# Designing a minibinder against a Dictyobacter DUF488 protein

Our site featured a tryptophan in a loop, with an arginine on one side and a phenylalanine on the other. Neighbouring loops added tyrosines, prolines and more basic residues. They belonged to our target, a DUF488 domain-containing protein from Dictyobacter, whose sequence here may represent just one domain.

The target: MSDVLATPAGTFLYPIGYAAPGSENLVLSLMYSYPQALLLDVRLRARSRWFPAWNRRALEARWGTRYIHEPRFGNVNYQYPRRPIELADPDAVVPWAASLLQQGYHLLVLCACKDYLRCHRKVVVERIYQRCLEGVHDASNRTD

The starting design, a 71-residue minibinder: GSAIDEIIDEILEFLHDMEPFLEMQIDLNEEYNSLVAGSASSSDTRAENAFYKALLAIVKALKEFLEELKD

Modelled complex:
Amino acid sequence: MSDVLATPAGTFLYPIGYAAPGSENLVLSLMYSYPQALLLDVRLRARSRWFPAWNRRALEARWGTRYIHEPRFGNVNYQYPRRPIELADPDAVVPWAASLLQQGYHLLVLCACKDYLRCHRKVVVERIYQRCLEGVHDASNRTD
Amino acid sequence: GSAIDEIIDEILEFLHDMEPFLEMQIDLNEEYNSLVAGSASSSDTRAENAFYKALLAIVKALKEFLEELKD
Repeated sequence: MSDVLATPAGTFLYPIGYAAPGSENLVLSLMYSYPQALLLDVRLRARSRWFPAWNRRALEARWGTRYIHEPRFGNVNYQYPRRPIELADPDAVVPWAASLLQQGYHLLVLCACKDYLRCHRKVVVERIYQRCLEGVHDASNRTD
Repeated sequence: GSAIDEIIDEILEFLHDMEPFLEMQIDLNEEYNSLVAGSASSSDTRAENAFYKALLAIVKALKEFLEELKD
């Protein structure tokens, strides 16, 4: 089953966790196949001591303006196994991310975790997707 | 935050970074073992994976302990 979500604008949200085997080749394939794709890093801190190719500086050097680190999507509790997922300030950035999708940009939503179902990136993807759906609903319900 | 809490947070960040690395090593070894099932090589990688799984369990337990130590 695919975790990829297709938006009403025909763009997609593709969740990626770099701890999964094959993630580097997947990102390469998607970024080259879709010139309008952006790598959206939703980690609170865009660094890893164990995965230096996924540090912000490395990703910026490789992808330039096609890489965006947005810590307001980050999980403020990422270090604390007993605490729930809590996004830092998603309301500030969910509309912006949804607008990118509506403008024709695909979003590769990146964090570290292998397991999508337990990762905050699932919460991020779902919120952005719901915002895309609300945009369609609001436009269709507009009255004069 | 105290200085001790800041030190605990740095250790927690190190352990948090370590978890996905260990999980990836386990997954790569399990994939390799499925390809070479029944060979002498598979017993060596199974022993290596037992070590990584034990270490992963220790890392998870240590994270919970350190979280408990913060006030």

Every structure and outcome that follows came from computation, and no affinity was measured. A script chose the mutations, always applying them to the running best. Mutations always refer to the binder.

## 1. P20D

We began in the binder's first helix, where P20 became aspartate. The starting design had no reliable placement on the target, so the proline had no known partners. P20D appeared to impair predicted binding, and the placement stayed uncertain. Proline often disrupts helices, but exchanging it for an acid was evidently no remedy.

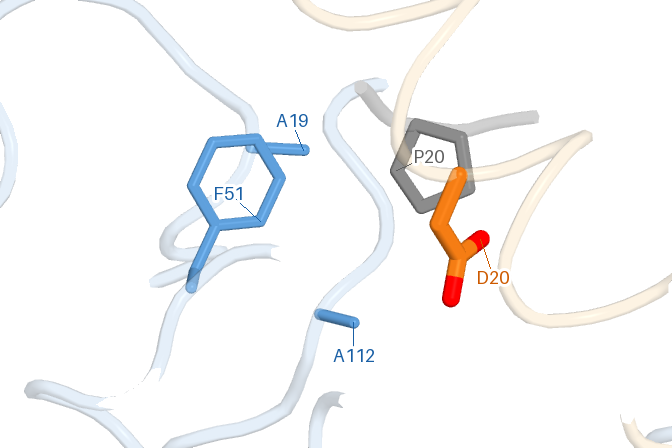
P20D near target A19, F51 and A112, with the old side chain in gray, the new one in orange and target residues in blue. Dashes in these pictures mark polar contacts in a single prediction; some don't hold up in repeat predictions, and the text doesn't count them.

## 2. D17Y/F21S

Again from the start, this design added an aromatic ring at 17 and removed one at 21, neither position having established contacts. The D17Y/F21S change seemed to hurt predicted binding. With no dependable model of the complex, there were no contacts to explain why.

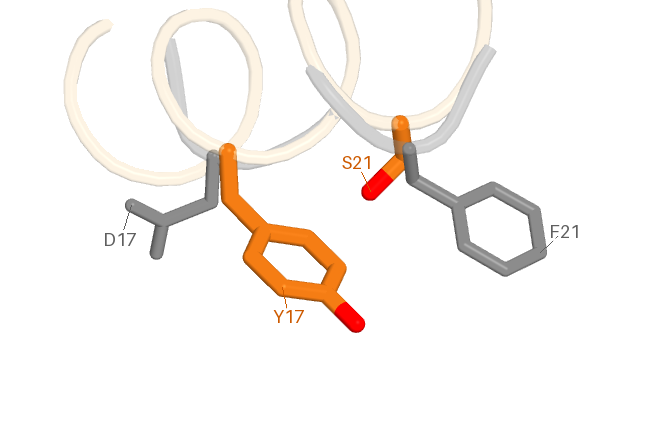
D17Y/F21S, with the old binder laid onto the new pose and no target residue close enough to draw.

## 3. M24Y

Further along that helix, M24, also without known partners, became tyrosine. The computed verdict on M24Y was improved binding, and it became the running best. The binder now had a credible pose, with Y24 resting against target A19, A20, P21 and F51. A broad, rigid ring probably suited this nonpolar patch better than a flexible methionine.

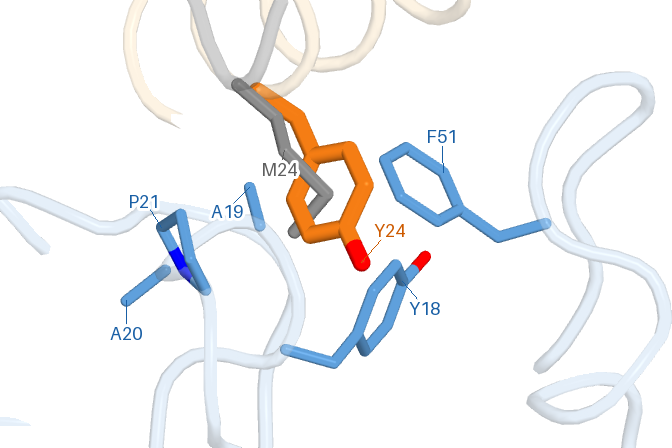
M24Y beside target Y18, A19, A20, P21 and F51.

## 4. L28E/E67T

Binder L28 lay against target P21. In the second helix, E67 touched target Y80 and R82, hydrogen-bonded to the R82 backbone and formed a salt bridge with R83. L28E/E67T appeared to impair predicted binding severely, and the pose became unreliable. Putting charge against a proline could have been costly, as could losing the glutamate's bonds; this pair could not separate the two.

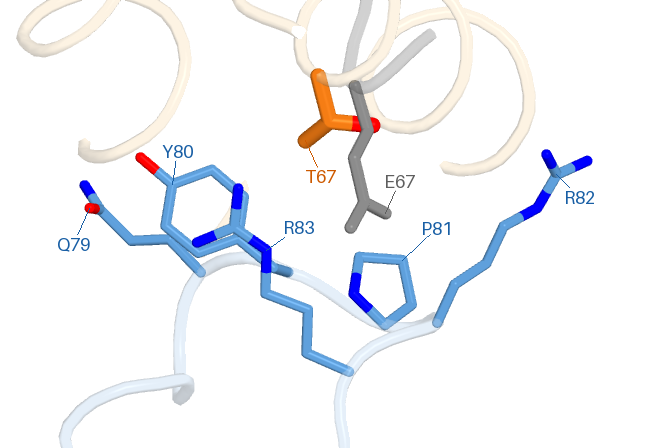
E67T among target Q79, Y80, P81, R82 and R83.

## 5. Y24A

Next, the tyrosine covering target A19, A20, P21 and F51 was cut back to alanine. The Y24A change seemed to hurt in the prediction, and the binder lost its clear placement. With methionine and alanine both falling short of tyrosine, the likely requirement was a large, flat surface across the patch.

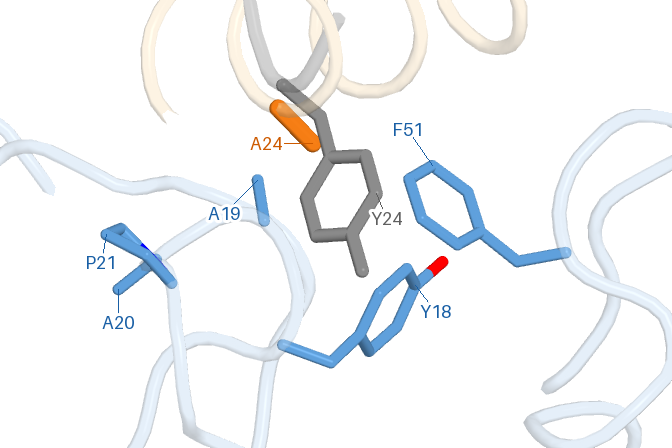
Y24A beside target Y18, A19, A20, P21 and F51.

## 6. E13M/P20Q

Binder E13 formed salt bridges with target R45 and R47 and a hydrogen bond with Y78, while P20 only grazed A19 and F51. The verdict on E13M/P20Q was greatly improved predicted binding, making it the running best.

M13 packed against R45, Y78 and Q79, and Q20 added glancing contact with A112, C113 and K114. Binder E10 now paired with R45 and K70 met Y80, although D17 lost a salt bridge to R49. Better packing, a more regular helix without proline, or both might have been responsible.

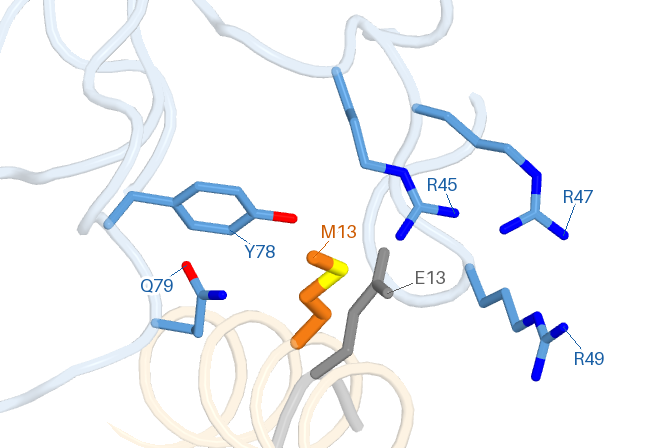
E13M among target R45, R47, R49, Y78 and Q79.

## 7. Y24M/E67I

Here Y24, still on the patch around target P21, reverted to methionine. E67, which lay along Y80, P81 and R82 and bonded to the R82 backbone, became isoleucine. Y24M/E67I appeared to weaken predicted binding drastically, leaving no trustworthy pose. Losing the ring was a plausible cause, given the earlier results at 24, but isoleucine may have added to the damage.

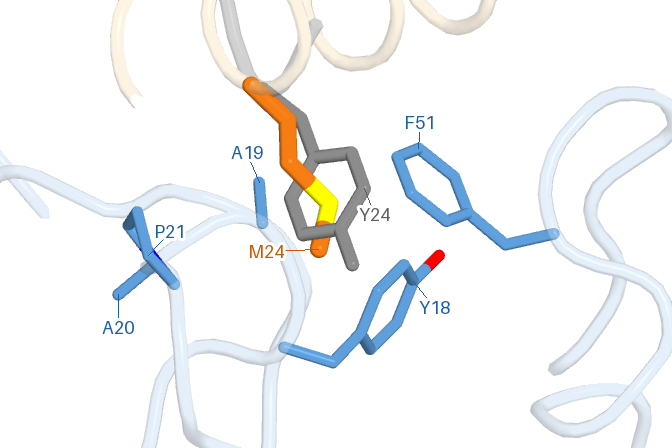
Y24M beside target Y18, A19, A20, P21 and F51.

## 8. E67T

Now that same glutamate, with its contacts from target Y80 to R82, was replaced alone. The E67T change seemed to do almost nothing to predicted binding and was not kept. Threonine touched only P81; binder E68 lost its salt bridge to R82, and D9 gained a hydrogen bond to Q79. So E67's bonds looked dispensable here. That cast suspicion on L28E in design 4, although the background had since changed.

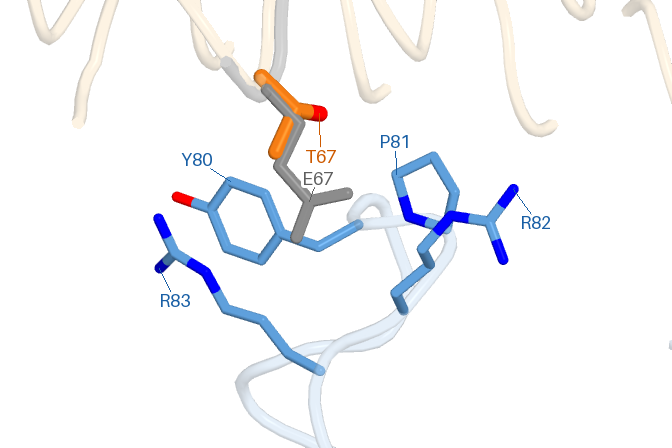
E67T beside target Y80, P81, R82 and R83.

## 9. D9H/E23P

In the first helix, D9 hydrogen-bonded to target Y80 and E23 leaned on K114. The computed verdict on D9H/E23P was sharply reduced binding, with no convincing placement. A mid-helix proline cannot donate the usual backbone hydrogen bond and may have distorted the binding face, though the histidine's share was unknown.

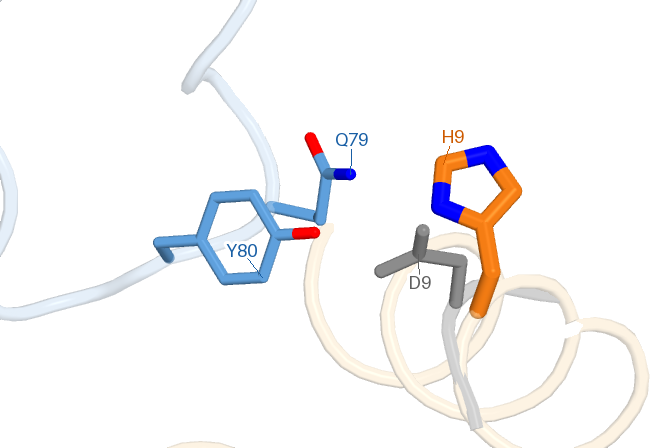
D9H near target Q79 and Y80, with the variant laid onto the earlier design's pose.

## 10. D9M/E67Y

This design replaced two acids, D9, bonded to target Y80, and E67, lying along Y80 to R82. D9M/E67Y appeared to impair modelled binding badly. M9 only brushed Q79 and Y80, while Y67 spread from Y80 to R83 and binder K63 lost touch with P81. The bulky ring may have sat awkwardly, or shedding both acids near a basic loop may have cost too much.

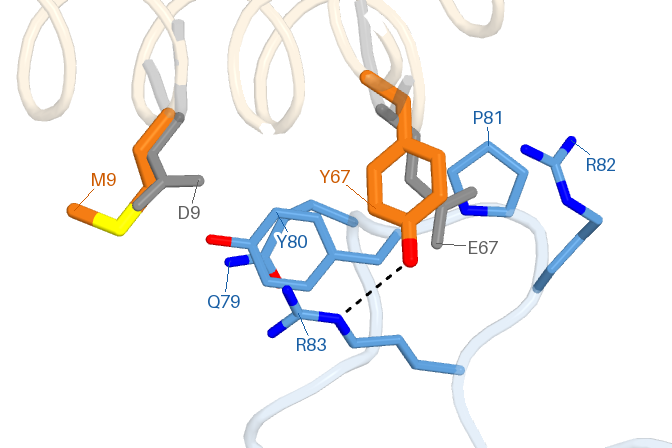
D9M/E67Y with target Q79, Y80, P81, R82 and R83.

## 11. M13L/F21L

Binder M13 touched target R45, Y78 and Q79, and F21 touched W50 and F51. The M13L/F21L change seemed to hurt predicted binding. L13 kept Y78 and Q79 and gained a backbone hydrogen bond with R49, but lost R45; L21 reached only W50. Nearby, binder D17 gained a salt bridge as E10 lost one. Reduced aromatic packing at 21 was one possible explanation, though neither mutation was isolated.

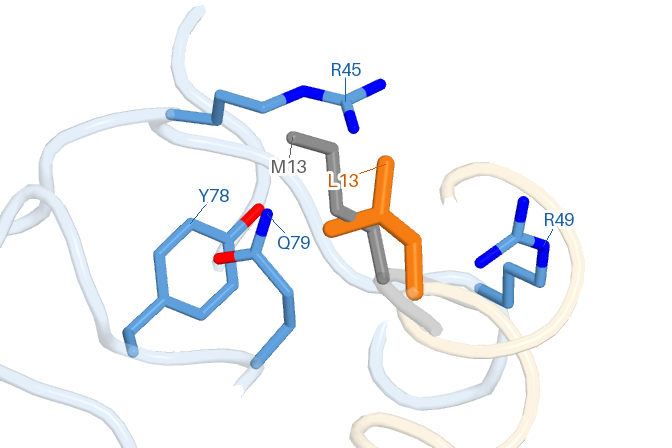
M13L among target R45, R49, Y78 and Q79.

## 12. E23N/E64V

Binder E23 rested on target K114, while E64 touched P81 and formed a salt bridge with R82. The verdict on E23N/E64V was improved predicted binding, and it became the running best. N23 kept K114 and V64 kept P81, but the bridge vanished, and binder K70 came close to the like-charged R83. Valine may have been a better neighbour for proline, but the contacts did not really explain the gain.

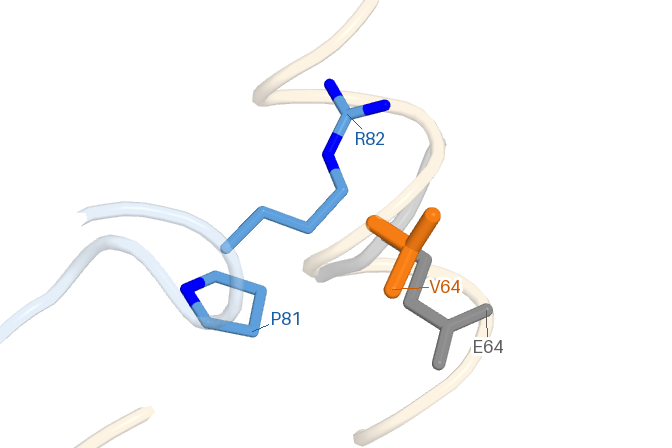
E64V beside target P81 and R82.

## 13. V64W

That valine on target P81 then grew into tryptophan. V64W appeared to have little effect on predicted binding, so valine stayed. The ring reached R82 as well as P81, suggesting that this position had room for bulk but no need of it.

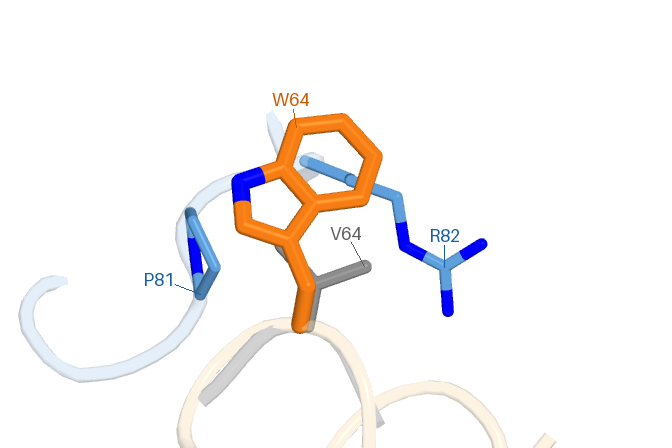
V64W beside target P81 and R82.

## 14. K63L/E67I

Binder K63 touched target P81, and E67 now had salt bridges to R82 and R83 besides its packing and backbone bond. The K63L/E67I change seemed to hurt considerably in the prediction, and the pose became uncertain. As threonine had earlier been tolerated at 67, lost charge there was an incomplete explanation. A fully nonpolar residue may have suited the spot poorly, or K63 may have mattered.

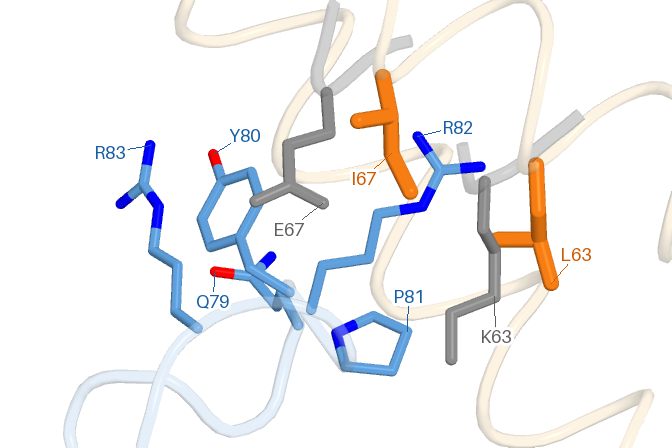
K63L/E67I with target Q79, Y80, P81, R82 and R83.

## 15. D9V

Binder D9, hydrogen-bonded to target Y80, was now changed alone. The computed verdict on D9V was essentially unchanged binding, and aspartate stayed. Valine just skimmed Q79 and Y80. The hydrogen bond therefore seemed optional, which pointed toward E23P and E67Y in designs 9 and 10 without clearing histidine or methionine at 9.

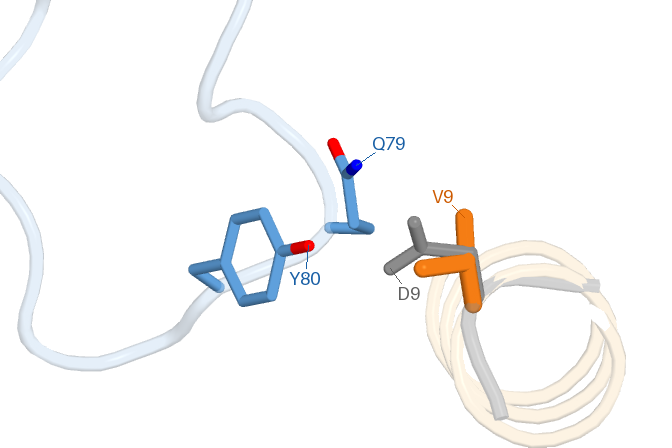
D9V near target Q79 and Y80.

## 16. M13D/F14W

Binder M13 lay against target R45, Y78 and Q79, and F14 against R49 and W50. M13D/F14W appeared to leave predicted binding about the same and was not carried forward. D13 formed salt bridges with R45, R47 and R49 and a hydrogen bond with Y78, while W14 kept the phenylalanine's partners. Charge pairing may have substituted for packing, or the mutations may have offset each other. Either way, methionine did not look essential.

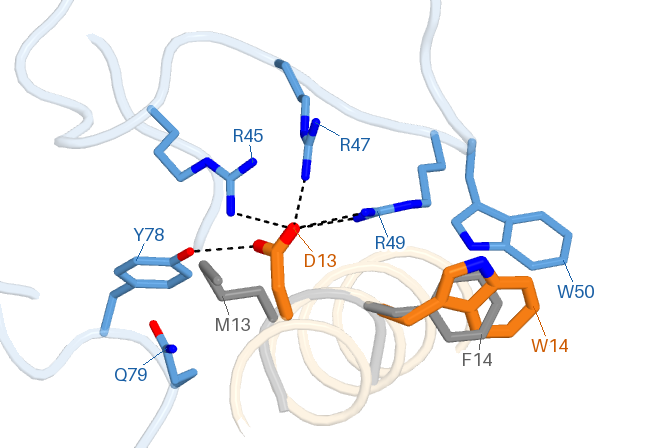
M13D/F14W among target R45, R47, R49, W50, Y78 and Q79.

## 17. D17M/L28M

Binder D17 made faint contact with the target loop from R47 to W50, and L28 sat on P21. The D17M/L28M change seemed to hurt predicted binding greatly, leaving no dependable pose. Perhaps the arginine-rich loop preferred an acid nearby, or P21 preferred leucine's shape. Neither position was ever changed alone.

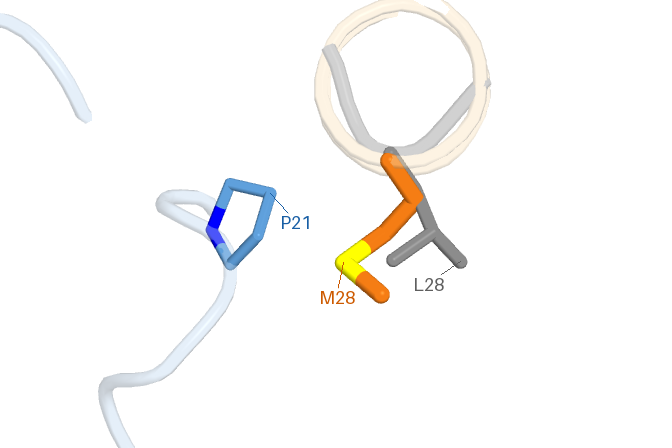
L28M near target P21, with the variant laid onto the earlier design's pose.

## 18. H16F/K70I

Binder H16 touched target Y78 and Q79 and hydrogen-bonded to the Y78 backbone. K70 bonded to Y80 but sat near the positive R83. The verdict on H16F/K70I was improved predicted binding, giving a new running best.

F16 packed against Y78, A112 and C113, I70 settled on Y80, and binder D9 gained a hydrogen bond to Q79. Joining two target loops with a nonpolar ring and relieving charge repulsion were both plausible contributions.

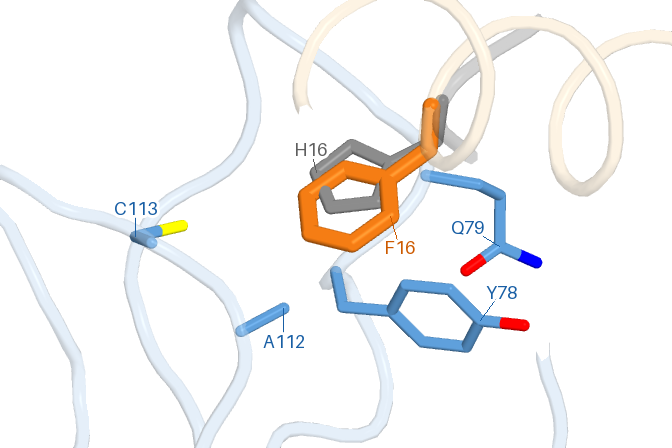
H16F among target Y78, Q79, A112 and C113.

## What this target wanted

Design 18 was the overall best, with a confidently modelled interface and far better predicted binding than the start. It carried E13M, H16F, P20Q, E23N, M24Y, E64V and K70I.

Its sequence: GSAIDEIIDEILMFLFDMEQFLNYQIDLNEEYNSLVAGSASSSDTRAENAFYKALLAIVKALKVFLEELID

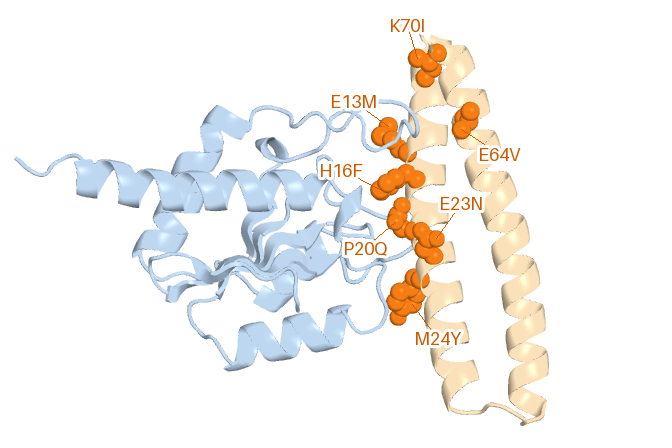
The final complex, with the target in pale blue, the binder in pale orange and side chains that differ from the start as orange spheres.

Most clearly, the predictions favored a large aromatic residue, tyrosine, at binder position 24, over target A19, A20, P21 and F51. The rest of the first helix's nonpolar face was supported by contacts or paired mutations: F14, M18 and F21 around target W50, F16 between Y78 and C113, and L28 on P21. Position 13, beside target R45 and Y78, accepted methionine or, alongside W14, aspartate.

In the second helix, the favored design placed nonpolar V64 on target P81 and I70 on Y80. Its acids met the target's basic residues: binder E10 with R45, D27 with K114, and E67, E68 and D71 with R82 and R83. Yet individual polar bonds could be spared, as at 9 and 67, and extra contacts alone guaranteed nothing.

The predictions argued against giving up the ring at 24. More tentatively, since these came in pairs, they disfavored proline within the first helix, replacing D17, F21 or L28, isoleucine or tyrosine at 67, and a positive charge at 70 next to target R83.